Researcher: The target is a bacterial pyruvate/ketoisovalerate oxidoreductase catalytic domain-containing protein.

Target sequence: MKETPSKRHDVIIAGIGGTGSMMIGQILASAAVSQYTHVLWNPSMTTARRGAPADCTVILSDDEVASPLLYGAQTVVMTESSRLKVFEDRVLPDGMIILESIGKNGNVGRSDIKALEIPGVETAARLGNALARNMVLLGAYIEKVMPIPAELIEEEINKRFQNNNKIQELNLAAFREGIKIARNL

Starting minibinder: MVEKLGLASYLESNKDSKYILFITYKDANYQEAVVKEANNKEEAKEIIEKELKKIMEGKKVKSFKPISESSGVIYFEDGSSASVEVEIQ

In silico complex, binder last:
């Protein structure tokens, strides 16, 4: 990436246990370490007693991060969308929300943000396993925001799943399909 | 500090690997991982110690607890903690 004015990308990734929201954050953070001076991953506080919200924030920045706490972000990605009304408030003005289309609770009520509904569950199921919905949503995020080259995400998927070719191939296909879907939106 | 966290054998066994390091601060209301890349064992140790020293500033250590061959936690007297997770690439 050529030298430009300081870049910063903040994303909130929201879901529930089993929808892969934490893995999106981990893959993004790991893939981005060569491209940004500062990479932070802030997983939500969890409660041990229930299938709790599973949210995280990733900050990619060329400048030092003075405040690690984010209430708002330019982009919110929802792997599970039942809490849409909570998380639409966390999108900064003129920002974007990218959300799983199945199971959303109502519609985006804000006119100042862009909403992208991604059929992540359906797409991943068609490719072989609905659990890969997180990779479809990550693909949509990468395509629309372009915080890092998509190839770096693919490299991280390859390494992370190197011991299971079937899962590796599924996750790559899901990621690439997410890119294609988002490109047409 | 890597020895007390139980990481020394993992780093030695993978001494020429590239690493991704997750170094996490946690308290009752907040947690944050600083994510770093290291190109060998020596760089990994330096980064881990540098980041942990930042977290430890002004804190009294209660205990060190190895969690796995590639992860460990420092508990502080005030109830907060710092953890390290090491991944090889």
């Amino acid at each position: 990436m050529k030298e430009t004015p300081s870049k910063r990308h903040d994303v909130i990734i929201a879901g529930i246990g089993g929808t892969g929201s934490m893995m999106i954050g981990q893959i993004l953070a790991s893939a981005a370490v060569s491209q940004y001076t500062h990479v932070l991953w802030n997983p939500s506080m969890t409660t041990a007693r229930r299938g709790a919200p599973a949210d995280c924030t990733v900050i990619l920045s060329d400048d030092e991060v003075a405040s690690p706490l984010l209430y708002g972000a330019q982009t919110v990605v929802m792997t599970e969308s039942s809490r849409l009304k909570v998380f639409e408030d966390r999108v900064l003005p003129d920002g974007m929300i990218i959300l799983e289309s199945i199971g959303k609770n109502g519609n985006v009520g804000r006119s100042d943000i862009k909403a992208l509904e991604i059929p992540g569950v359906e797409t991943a199921a068609r490719l072989g396993n609905a659990l890969a919905r997180n990779m479809v949503l990550l693909g949509a995020y990468i395509e629309k925001v372009m915080p890092i080259p998509a190839e770096l995400i693919e490299e991280e998927i390859n390494k992370r799943f190197q011991n299971n070719n079937k899962i590796q191939e599924l996750n790559l296909a899901a990621f690439r399909e997410g890119i294609k879907i988002a490109r047409n939106l | 500090m890597v020895e007390k966290l139980g990481l020394a054998s993992y780093l030695e066994s993978n001494k020429d690997s590239k690493y991704i390091l997750f170094i996490t601060y946690k308290d009752a209301n907040y947690q944050e991982a600083v994510v770093k890349e290291a190109n060998n064992k020596e760089e990994a140790k330096e980064i881990i110690e540098k980041e942990l020293k930042k977290i430890m500033e002004g804190k009294k250590v209660k205990s060190f607890k190895p969690i796995s061959e590639s992860s460990g936690v420092i508990y502080f007297e005030d109830g907060s903690s710092a953890s390290v997770e090491v991944e090889i690439q």

Modeller: Every structure and binding outcome here is computed, not measured.

Researcher: Binder Phe22 and Ala33 both rest against target Trp41, and Ala33 also hydrogen-bonds to it, backbone to backbone. Does Phe22→Gly with Ala33→Val undermine what the starting design does well?

Modeller: Yes, predicted binding falls sharply, and no reliable pose emerges. Glycine removes an aromatic contact and valine may crowd the tryptophan, but their effects can't be separated. The starting design remains the parent, our best so far.

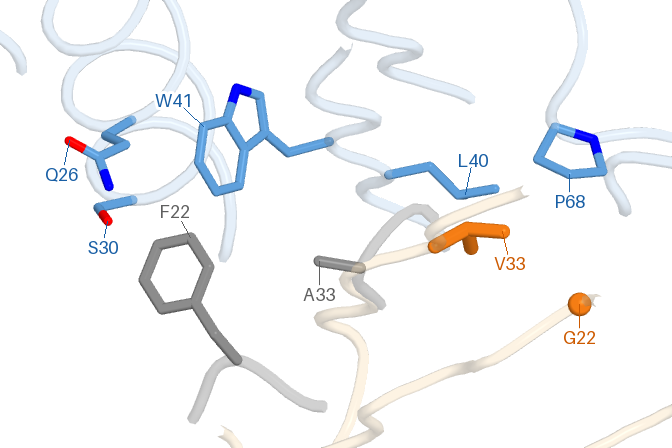
Phe22→Gly and Ala33→Val near target Gln26, Ser30 and Trp41, with old side chains gray, new ones orange and target residues blue. The close-ups each come from a single predicted structure, whose polar contacts are dashed; a bond that most other predictions lack is treated as absent in the text.

Researcher: Binder Val34 touches target Leu40. Would one expect a Val34→Phe candidate to bind less well than the parent?

Modeller: Yes, much weaker binding is expected. The binder can't be placed with confidence, perhaps because the ring is too bulky where the two strands meet.

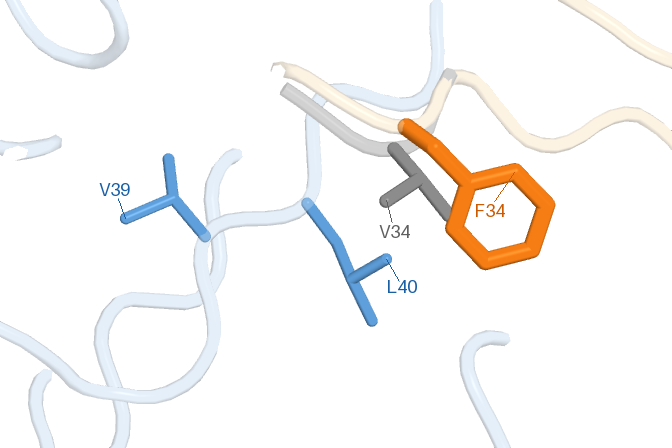
Val34→Phe beside target Val39 and Leu40.

Researcher: Asn29, in a binder loop, only grazes target Met45. True or false: Asn29→Gln would cost some binding.

Modeller: False; predicted binding is retained. Glutamine grazes the same methionine, so the longer amide seems to add little. The parent stays.

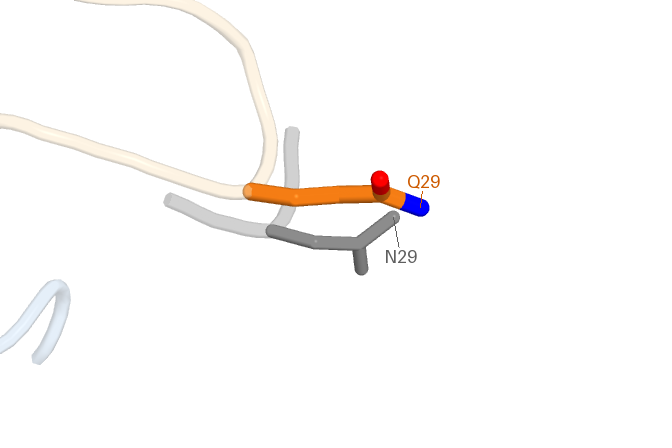
Asn29→Gln, with no target residue close enough to draw.

Researcher: Tyr30, on the binder's second strand, lies against target Pro68 and Leu69. What would you anticipate from Tyr30→Leu?

Modeller: Essentially no change in predicted binding. Leucine keeps only the Leu69 contact, while binder Glu87 gains a salt bridge to target Arg160. The ring appears dispensable, but the swap isn't kept.

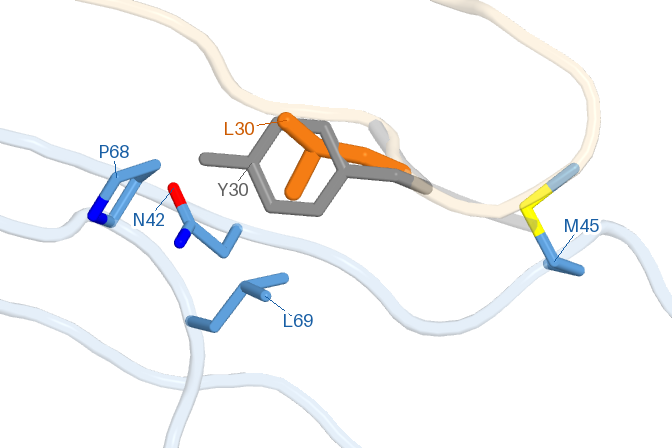
Tyr30→Leu near target Pro68 and Leu69.

Researcher: Binder Gln31 hydrogen-bonds to the backbone of target Pro43 and Ser44 and touches Pro43 and Met45. Binder Glu37 meets target Val33. Does Gln31→Trp with Glu37→Val undermine the parent?

Modeller: Yes, severely, in the prediction. There is no trustworthy pose to inspect. Losing glutamine's hydrogen bonds could matter, though either swap may be responsible.

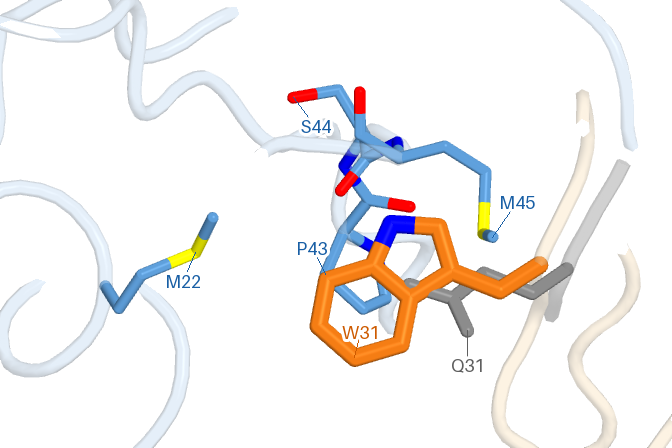
Gln31→Trp near target Pro43, Ser44 and Met45.

Researcher: Returning to the binder pair touching target Trp41, would one expect Phe22→Asn with Ala33→Gln to bind less well?

Modeller: Yes, far weaker binding is predicted, with no convincing placement. Polar amides plausibly make poor partners for that ring, and glutamine may not fit, but neither swap is assessed alone.

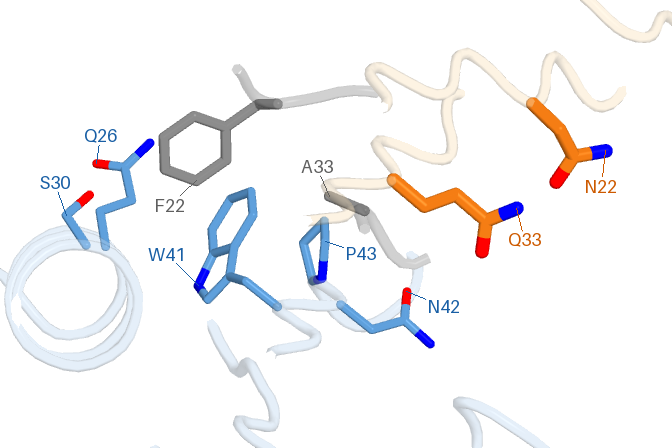
Phe22→Asn and Ala33→Gln near target Gln26, Ser30 and Trp41.

Researcher: Glu32, on the binder's second strand, sits against target Leu40, Asn42 and Pro68. True or false: Glu32→Leu would cost some binding.

Modeller: False; predicted binding rises greatly, and this candidate becomes the parent. Leucine contacts target Asn42 and Pro68, and probably suits this largely nonpolar patch better than a charge that prefers water. Elsewhere, binder Ile20 gains contact with target Val33 and binder Glu37 with target Ser34, while binder Gln89 loses its packing against target Lys159.

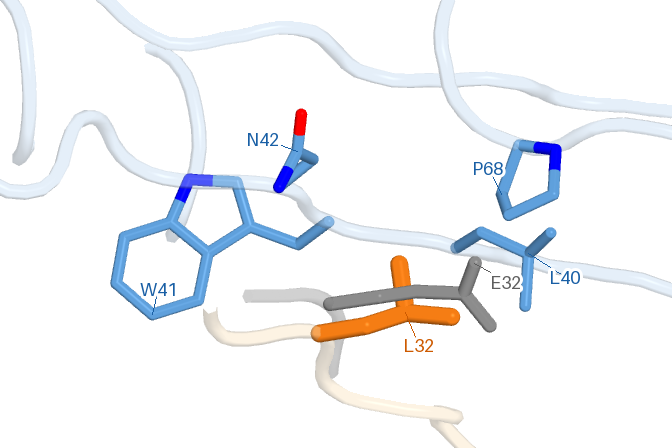
Glu32→Leu among target Leu40, Trp41, Asn42 and Pro68.

Researcher: Ile20, on the binder's first strand, touches target Ser30 and Val33, and binder Leu32 touches target Asn42 and Pro68. What would you anticipate from Ile20→Val with Leu32→Pro?

Modeller: A steep predicted decline. Valine reaches only Ser30, while proline keeps leucine's partners. Despite some gains elsewhere, contacts with target Met45 and Leu69 disappear, as does binder Gln31's backbone hydrogen bond to target Asn42. Proline may distort the strand, though valine could contribute too.

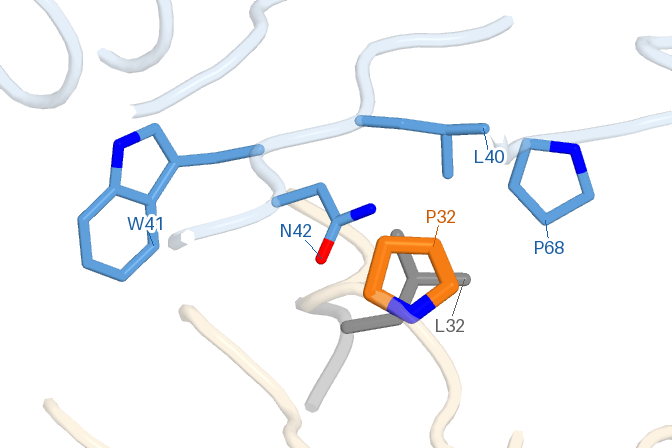
Leu32→Pro near target Leu40, Asn42 and Pro68.

Researcher: Does Leu32→Ala alone, at that same contact with target Asn42 and Pro68, undermine the parent?

Modeller: Yes, modelled binding is far weaker. Alanine still touches both, and other contacts appear, but binder Gln31 loses its bond to target Asn42, and packing against target Trp41 and Met45 thins. Leucine's bulk may help seat the whole strand.

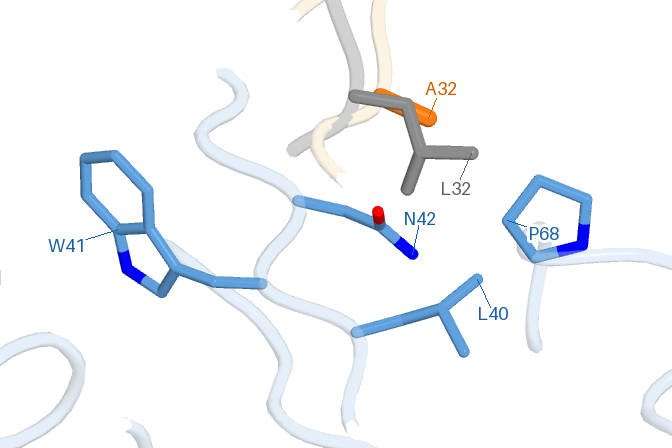
Leu32→Ala near target Trp41, Asn42 and Pro68.

Researcher: Binder Ile20 lies against target Ser30 and Val33, while binder Lys36 just brushes target Val33 and Thr37. Would one expect Ile20→Tyr with Lys36→Leu to bind less well?

Modeller: Yes, much weaker binding is anticipated, and the pose is uncertain. Tyrosine might be too large beside the target helix, but the lysine swap can't be ruled out.

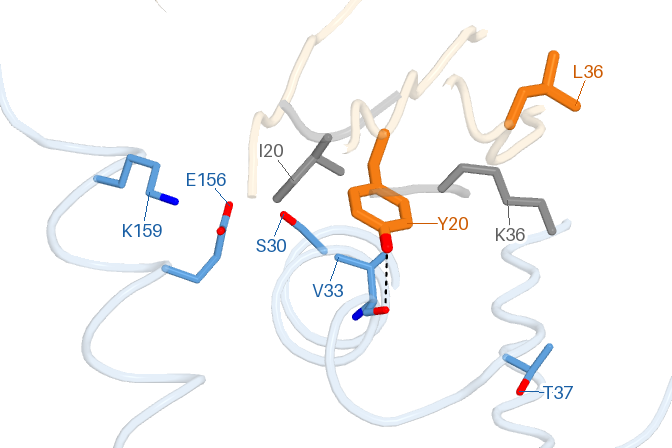
Ile20→Tyr and Lys36→Leu near target Ser30, Val33 and Thr37.

Researcher: Glu87, on the binder's fifth strand, forms a salt bridge with target Lys159 but sits near the like charge of target Glu156. The binder's terminal Gln89 skims both. True or false: Glu87→His with Gln89→Lys would cost some binding.

Modeller: False; predicted binding improves, and both swaps join the parent. His87 has no steady partner, Lys89 only brushes target Ser34 and Lys159, and binder Ile20 loses contact with target Val33. Relief of charge repulsion might outweigh the lost salt bridge, but neither swap can take sole credit.

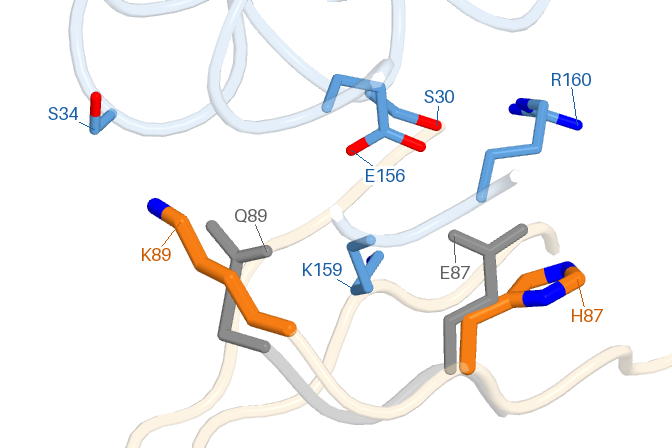
Glu87→His and Gln89→Lys near target Ser34, Glu156 and Lys159.

Researcher: Phe22, on the binder's first strand, leans on target Trp41. What would you anticipate from Phe22→Trp?

Modeller: A large predicted improvement, making this the parent. Tryptophan keeps that contact, reaches target Gln26 and Ala29, and hydrogen-bonds to target Ser30. Its larger ring system, with an NH donor that phenylalanine lacks, likely helps by bridging the target's strand and helix. Binder Lys36 also gains a hydrogen bond to target Thr37's backbone.

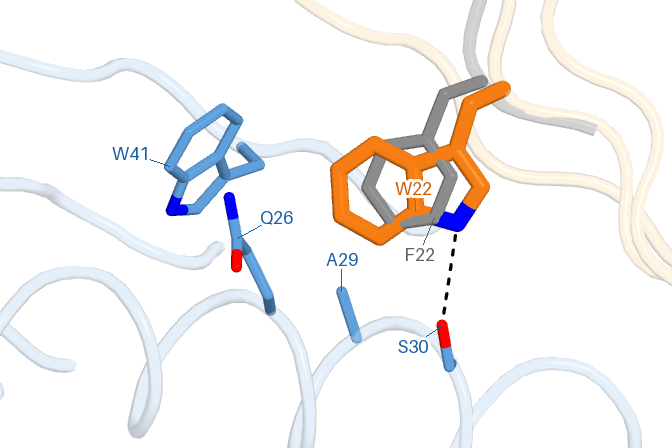
Phe22→Trp among target Gln26, Ala29, Ser30 and Trp41.

Researcher: Binder Asn29 grazes target Met45, while binder Gln31 now touches target Pro43 and makes a backbone hydrogen bond to target Asn42. Does Asn29→Asp with Gln31→Pro undermine the parent?

Modeller: Yes, predicted binding weakens. Aspartate finds no stable contact. Proline keeps both of glutamine's interactions, but neighbouring Leu32 loses target Asn42. A constrained backbone or the added charge could be responsible.

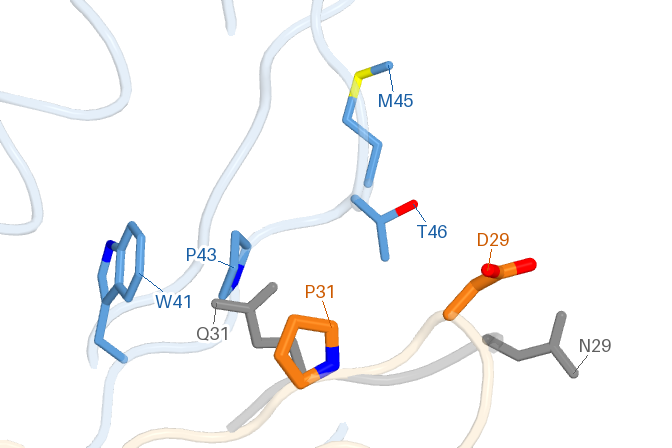
Asn29→Asp and Gln31→Pro near target Pro43 and Met45.

Researcher: Binder Leu32 still meets target Asn42 and Pro68 in the parent. With Trp22 present, would one expect Leu32→Glu to bind less well?

Modeller: Yes, weaker binding is anticipated. Glutamate touches target Leu40 and Pro68 but not Asn42. This reversal supports the idea that the patch prefers a sizeable nonpolar side chain.

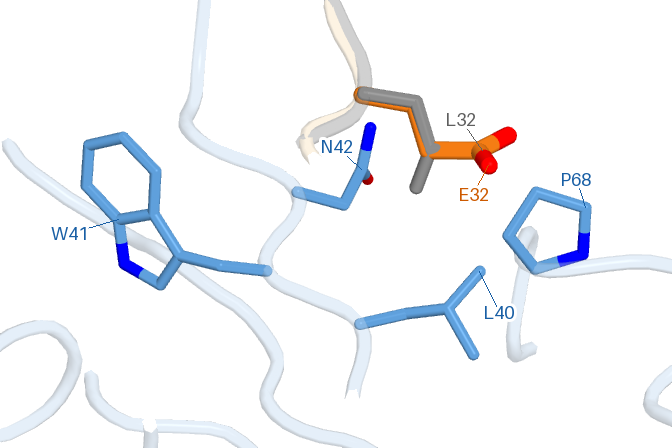
Leu32→Glu near target Leu40, Asn42 and Pro68.

Researcher: Binder His87 has no steady partner, and adjacent Ile88 makes a backbone hydrogen bond to target Lys159. True or false: His87→Lys with Ile88→Val would cost some binding.

Modeller: False; modelled binding holds, and the parent stays. Valine keeps the bond, presumably because it needs only the backbone. Lys87 sits near the like charge of target Arg160, with no evident net penalty.

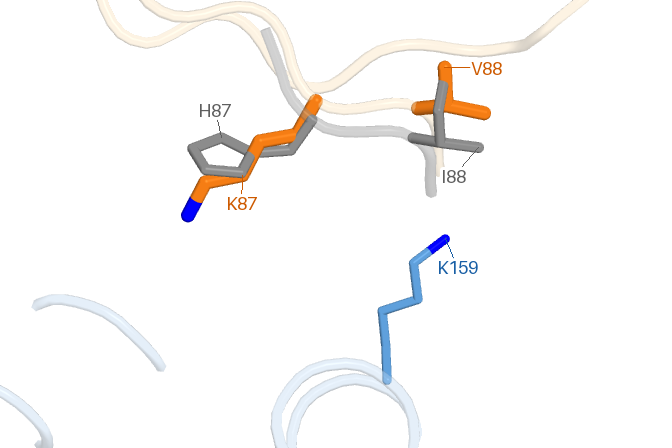
His87→Lys and Ile88→Val near target Lys159.

Researcher: Binder Lys36 hydrogen-bonds to the backbone of target Thr37. What would you anticipate from Lys36→Ser?

Modeller: Essentially no predicted change. Serine loses the bond and only skims target Val33, so that bond probably contributes little. The parent keeps lysine.

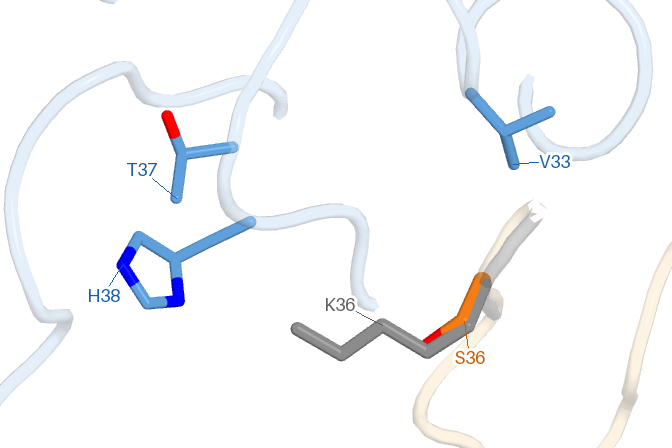
Lys36→Ser near target Val33, Thr37 and His38.

Researcher: Which candidate is best overall?

Modeller: The one carrying Phe22→Trp, Glu32→Leu, Glu87→His and Gln89→Lys. It is predicted to bind far better than the start, with a confidently modelled interface.

Its sequence: MVEKLGLASYLESNKDSKYILWITYKDANYQLAVVKEANNKEEAKEIIEKELKKIMEGKKVKSFKPISESSGVIYFEDGSSASVEVHIK

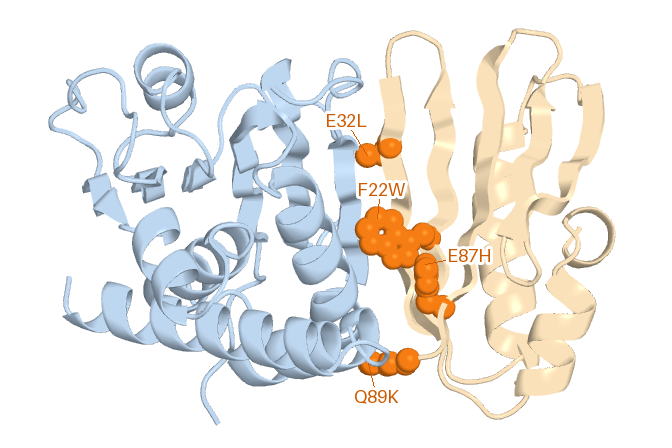
The whole final complex, target pale blue and binder pale orange, with side chains that differ from the start as orange spheres.

Researcher: What does this target want from a binder?

Modeller: The predictions favor a strand paired with the target's own, through backbone hydrogen bonds from binder Ala33 to target Trp41 and binder Val35 to target Val39. Two side chains stand out: tryptophan at binder position 22, spanning target Trp41 and the nearby helix, and leucine at 32, against target Asn42 and Pro68. Binder position 34 prefers compact valine to phenylalanine. Keeping binder Ile20, Gln31 and Ala33, and removing the acid near target Glu156, also looks favorable, though that evidence comes from paired swaps.

Binder positions 29, 30, 36 and 88 tolerate some change. The predictions argue against glutamate or alanine at 32 and, less certainly, against proline in the pairing strand or small residues at 22.